Engineer: The target is a bacterial HicB family protein, a predicted nuclease of the RNase H fold. Its sequence is: MKSDMMKYKGYRATVGYDSYDHIFVGHVFGIKDSLNFYGRSIEELENSFHDSIENYLESCERFGKVPEKEFTGTFNIRTTPVIHEKASIYAAENGITLNQVVTMAMEKFLKKVAIN

The starting design is a 66-residue minibinder: MKIIVFSLPGVRLKNGKLLEEVAVTAEIKGDRVDARLIADGEVLAEKNVEFKEAQKTFRELLRELQ

Here is the predicted structure of the unmutated complex.
């Protein structure tokens, strides 16, 4: 069983309890920047999460930085040698990149399993 | 306990100075928090505040950067 994550404005955070200091600690998930927050109750923790995200967004705007998003479009896959070979051959024969082949395949699959 | 509340790389100040990293840390000591603004490893400002006031303080520290 996996724990639910807190969600706010497209960001997610994991939550842990530090029994030594008796405090809930949250970590914003899926971005390289460090955003962490804490609280002594769930209500305080949730408020701290929201404030942390608002502060992050405000700071990015102030300093001319683009806020990181959880989904960048870049990820790693591990597949079989046969699939790797066939996709690579197709890319070469059609003058496109392997990344484009994978994207096309995923788009086709996602359209098939989802109602557009 | 000590927590990195916020960090942001590549911050350029209005005077043109480039900071490689800006961070705000919280060191929790019971009902008190030592909040620190750190740039490139140097403490630029520090406040000791009550635990419940700390979130407001983190925002105030960041606003001290030009």
């Amino acid at each position: 069983m996996k724990s639910d994550m807190m969600k706010y404005k497209g960001y997610r955070a994991t939550v842990g309890y530090d029994s030594y200091d008796h405090i809930f600690v949250g970590h914003v998930f899926g971005i390289k920047d460090s955003l962490n927050f804490y609280g002594r109750s769930i209500e305080e923790l949730e408020n701290s999460f929201h404030d942390s995200i608002e502060n992050y967004l405000e700071s990015c705007e102030r300093f001319g930085k683009v806020p990181e998003k959880e989904f960048t479009g870049t990820f790693n896959i591990r597949t079989t040698p046969v699939i790797h070979e066939k996709a690579s051959i197709y890319a070469a024969e059609n003058g496109i990149t392997l990344n484009q082949v994978v994207t096309m395949a995923m788009e086709k699959f996602l359209k098939k399993v989802a109602i557009n | 306990m000590k927590i990195i509340v916020f960090s942001l790389p590549g911050v350029r100040l209005k005077n043109g100075k480039l900071l490689e990293e800006v961070a705000v840390t919280a060191e929790i000591k019971g009902d008190r928090v030592d909040a620190r603004l750190i740039a490139d490893g140097e403490v630029l400002a520090e406040k000791n505040v009550e635990f419940k006031e700390a979130q407001k303080t983190f925002r105030e520290l960041l606003r001290e950067l030009q």

Where does it sit?

Analyst: Its first strand pairs with the target strand around S34 and N36, beside Y38, while its helix lies against the target helix carrying E58, R62 and F63. All structures and outcomes here are computed, not measured. Each candidate is compared with the reference, the best design so far.

Engineer: Does F51K retain, exceed or fall short of the starting design's binding?

Analyst: It is predicted to fall far short. Binder F51 rests against target I23, Y38 and R40, which lysine only grazes, and other binder contacts with V25, Y38 and R40 disappear. A flexible, charged chain seems a poor replacement for the ring's broad nonpolar face.

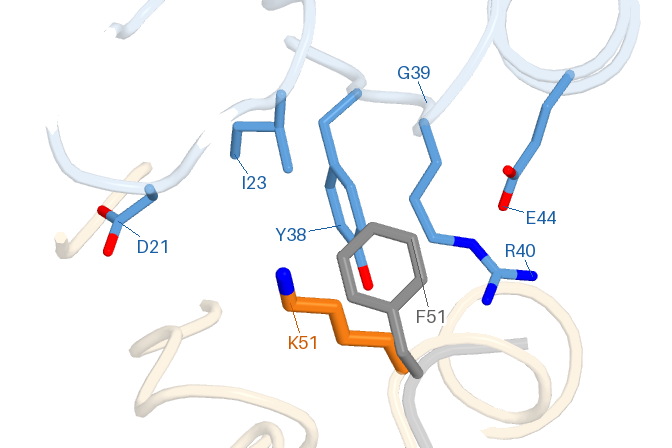
F51K beside target I23, Y38 and R40, with the old side chain gray, the new one orange and target residues blue. In every panel, a dashed line is a polar contact in that particular model; the description keeps to bonds found in a majority of the models.

Engineer: What's the binding outcome of F6P, Q55R and R63K together?

Analyst: A large predicted reduction. Binder F6 nestles against target L35, Y56 and S59, whereas proline just brushes S34 and L35. Binder R55 gains a salt bridge to target D51, but K63 loses the one to target E58. Proline generally suits strands poorly, though no substitution is isolated here.

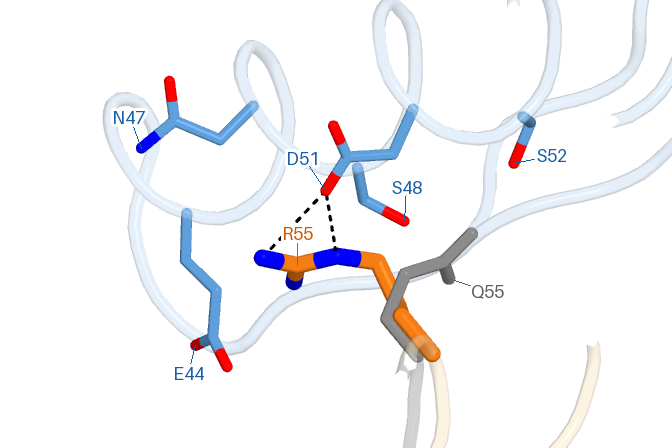
Q55R with target S48, D51 and S52.

Engineer: Would you expect L65Q to loosen the binder's hold?

Analyst: Yes, the modelled hold loosens greatly. Binder L65 leans on target F63 and makes a backbone hydrogen bond to target R62. Glutamine keeps no stable contact, which suggests it is too polar to settle against that ring.

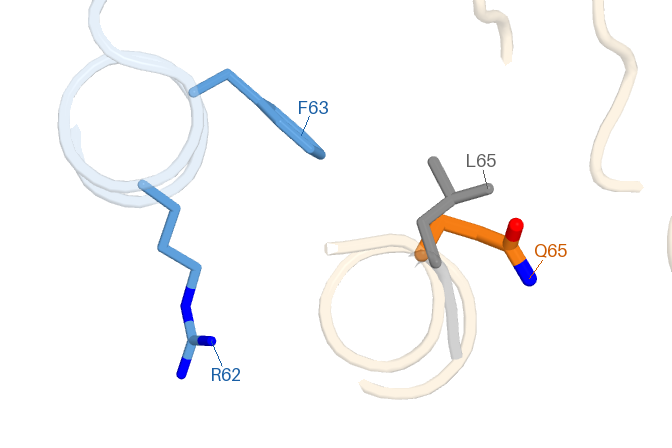
L65Q with target R62 and F63.

Engineer: What would you expect from V5I, P9F and F51P?

Analyst: Expect weaker binding, likely. Binder I5 and F9 keep their backbone bonds and add packing against target Y38 and D33, respectively. But P51 gives up target I23, Y38 and R40, and binder D31 loses its salt bridge to R40. Those losses may outweigh the gains, although the substitutions cannot be judged separately.

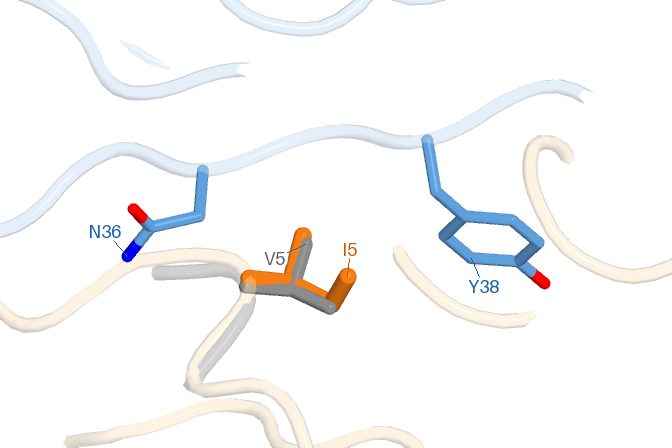
V5I with target N36 and Y38.

Engineer: Tell me if L65K compromises binding.

Analyst: Yes, predicted binding is badly compromised. Like glutamine, lysine loses the leucine's contacts with target R62 and F63. Binder L8 now reaches F63, but apparently cannot replace a hydrophobic side chain at binder position 65.

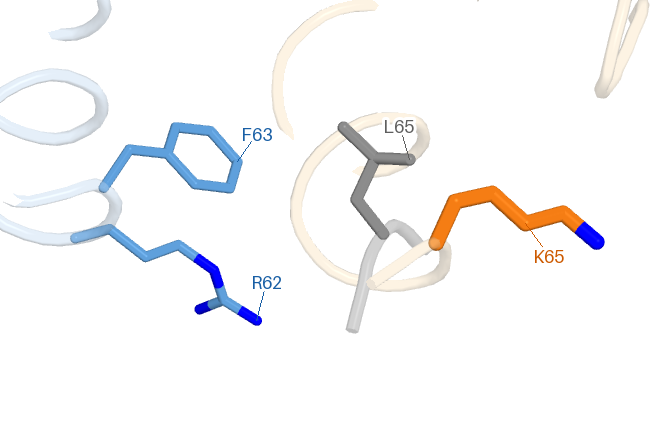
L65K with target R62 and F63.

Engineer: Rate V5A, F6I and A45R together as positive, negative or null for affinity.

Analyst: Positive, the prediction says, so this candidate becomes the reference. Binder A5 preserves the backbone pairing with target N36, and binder position 45 still has no lasting target contact. Binder I6 keeps target L35 and Y56 but leaves S59, while binder L8 trades target K65 for Y56 and F63. The nonpolar side chains may fit together better, but the credit belongs to the set.

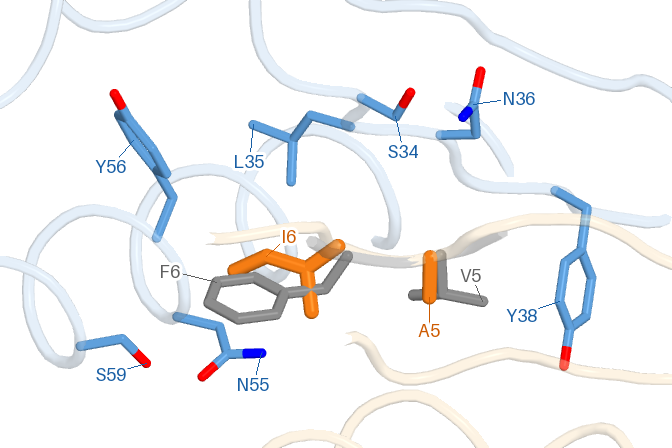
F6I and V5A with target L35, N36, Y38 and Y56.

Engineer: Determine whether R63D retains, exceeds or falls short of the reference's binding.

Analyst: It falls short in the prediction. Binder R63 forms a salt bridge with target E58, whereas aspartate pairs with target R62. The exchange seems unequal, perhaps because it puts a negative charge near the target's E58.

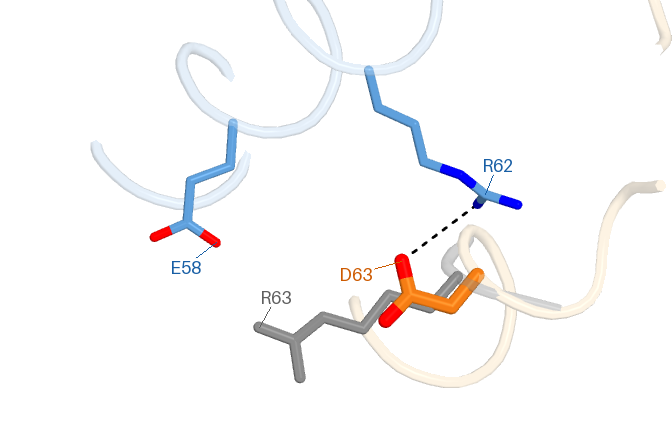
R63D with target E58 and R62.

Engineer: What's the outcome of A26I?

Analyst: A reduction in computed binding. Binder A26 hardly reaches target Y38, and isoleucine does pack against it. However, binder F58 loses that same tyrosine, and binder Q55 loses target D51. The added bulk may displace neighbors.

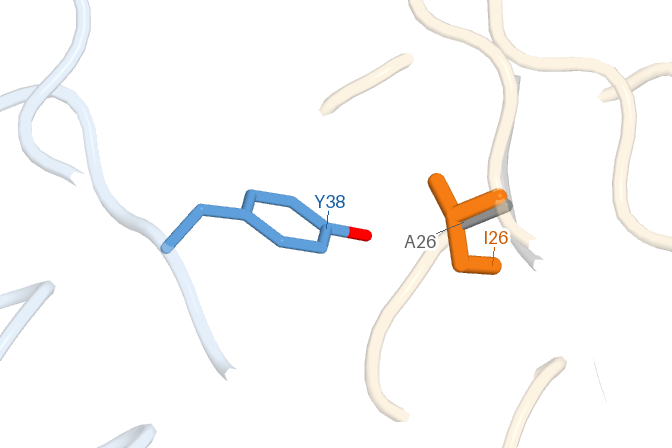
A26I with target Y38.

Engineer: Would M1L, I4Y and I6T loosen the hold?

Analyst: Yes, the predicted hold is far looser. Binder L1 keeps target I23 but loses methionine's reach to D18 and V25. Binder Y4 still bonds through its backbone to target N36, while T6 keeps target L35 and loses Y56. Thinner packing along the strand is a plausible cause, though each substitution's share is unknown.

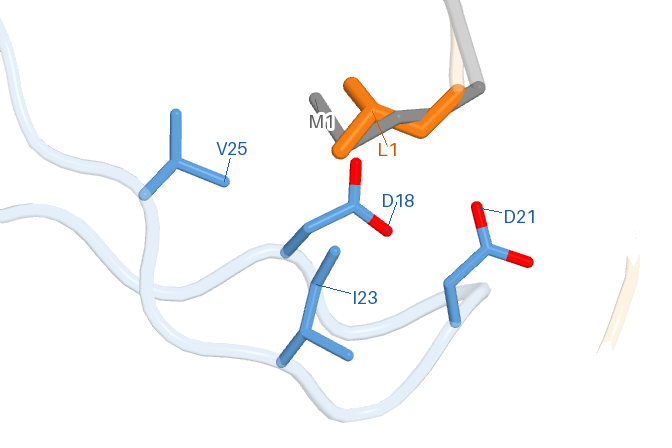
M1L with target D18, D21, I23 and V25.

Engineer: What would you expect if G10Q were applied?

Analyst: Expect roughly unchanged binding. Glycine and glutamine in this binder loop both only skim target K65, so the longer side chain adds little to the interface. The reference keeps glycine.

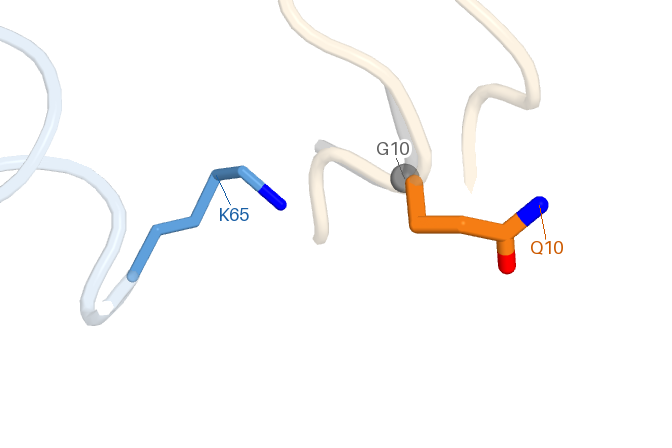
G10Q with target K65.

Engineer: Tell me if P9N compromises binding.

Analyst: It doesn't; it strengthens predicted binding and joins the reference. Binder N9 keeps proline's backbone hydrogen bond to target K65 and adds backbone and side-chain bonds to target D33. Asparagine offers hydrogen bond donors that proline lacks, which probably suits this acidic loop residue.

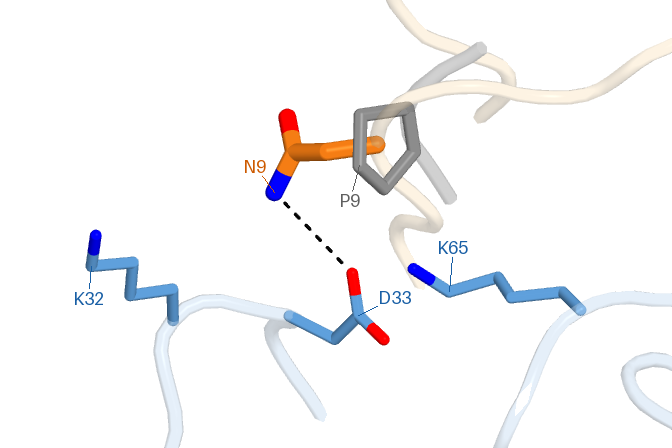
P9N with target K32, D33 and K65.

Engineer: Rate Q55N as positive, negative or null for affinity.

Analyst: Null, going by the prediction. Both amides hydrogen bond to target S48, which may be why they are interchangeable. Asparagine also touches target D51, while binder I4 loses a backbone pairing with target N36. Glutamine stays.

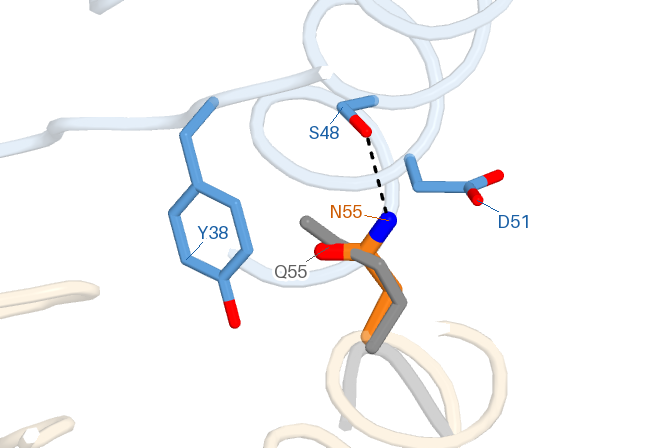
Q55N with target Y38, S48 and D51.

Engineer: Does L62M retain, exceed or fall short of the reference's binding?

Analyst: It is predicted to retain it. This binder position bonds to target R62 through its backbone, which either residue can do. Binder L8 picks up target D33 and S59 without evident benefit, and leucine stays.

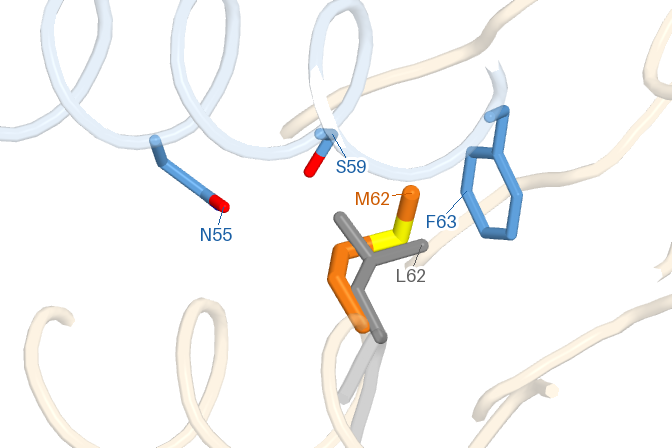
L62M with target N55, S59 and F63.

Engineer: What's the binding outcome of L65V?

Analyst: No meaningful shift is predicted, so the reference stands. Valine loses the backbone bond to target R62 but, unlike glutamine and lysine, stays against target F63. That points to hydrophobic packing as this position's main contribution.

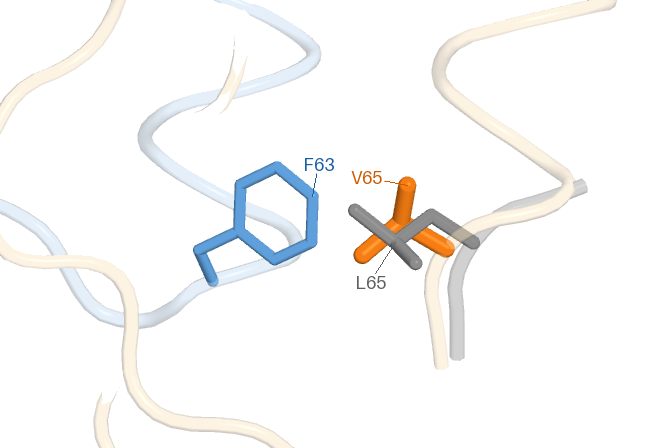
L65V with target F63.

Engineer: Would you expect K2I, F51V and R63K to loosen the hold?

Analyst: Yes, sharply, as modelled. Binder I2 gains only a glancing contact with target N36. Binder V51 loses target I23 and scarcely reaches Y38 and R40, and binder K63 drops the salt bridge to target E58. Both losses echo earlier candidates, but their effects are not separated here.

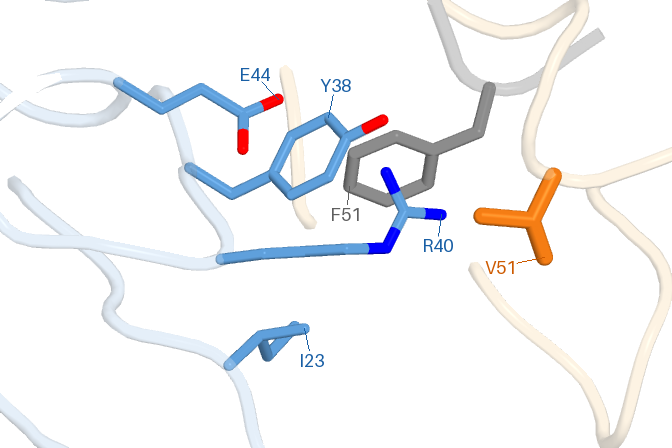
F51V with target I23, Y38 and R40.

Engineer: What would you expect from F58E?

Analyst: Expect stronger binding, probably, and the substitution is carried forward. Binder F58 lies against target Y38; glutamate keeps that contact and adds a hydrogen bond, plausibly accepting it from the tyrosine hydroxyl. Binder I3 and A26 also regain packing with target V25 and Y38, respectively, which may contribute.

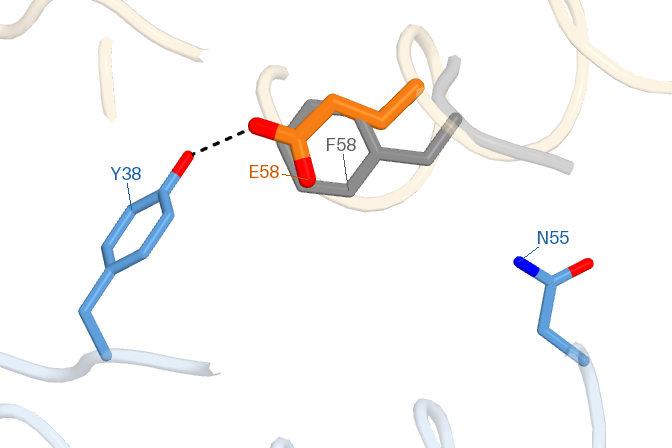
F58E with target Y38 and N55.

Engineer: Which design is best overall?

Analyst: The one carrying V5A, F6I, P9N, A45R and F58E. It is predicted to bind far better than the start, with a confidently modelled interface: MKIIAISLNGVRLKNGKLLEEVAVTAEIKGDRVDARLIADGEVLREKNVEFKEAQKTERELLRELQ

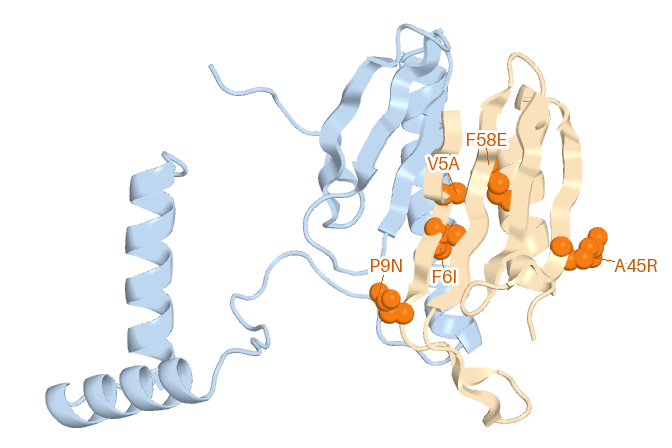
The final complex, with the target pale blue, the binder pale orange and side chains that differ from the start as orange spheres.

Engineer: What does this target want from a binder?

Analyst: The predictions favor a strand whose backbone pairs with target S34 and N36 and whose nonpolar side chains cover the surroundings: binder M1 and I3 around target V25, I6 on target L35 and Y56, and L8 on target Y56 and F63. They also favor phenylalanine at binder position 51, against target I23, Y38 and R40, and leucine or valine at binder position 65, against target F63.

Polar residues are favored where they have partners: binder N9 with target D33, binder E58 with target Y38, and binder R63 with target E58. Binder positions 10, 55 and 62 tolerate the single substitutions tried.

On the binder, the predictions argue against lysine at 51, polar or charged residues at 65, aspartate at 63 and isoleucine's extra bulk at 26. Proline or valine at 51, proline or threonine at 6 and lysine at 63 also look risky, though they appear only alongside other substitutions.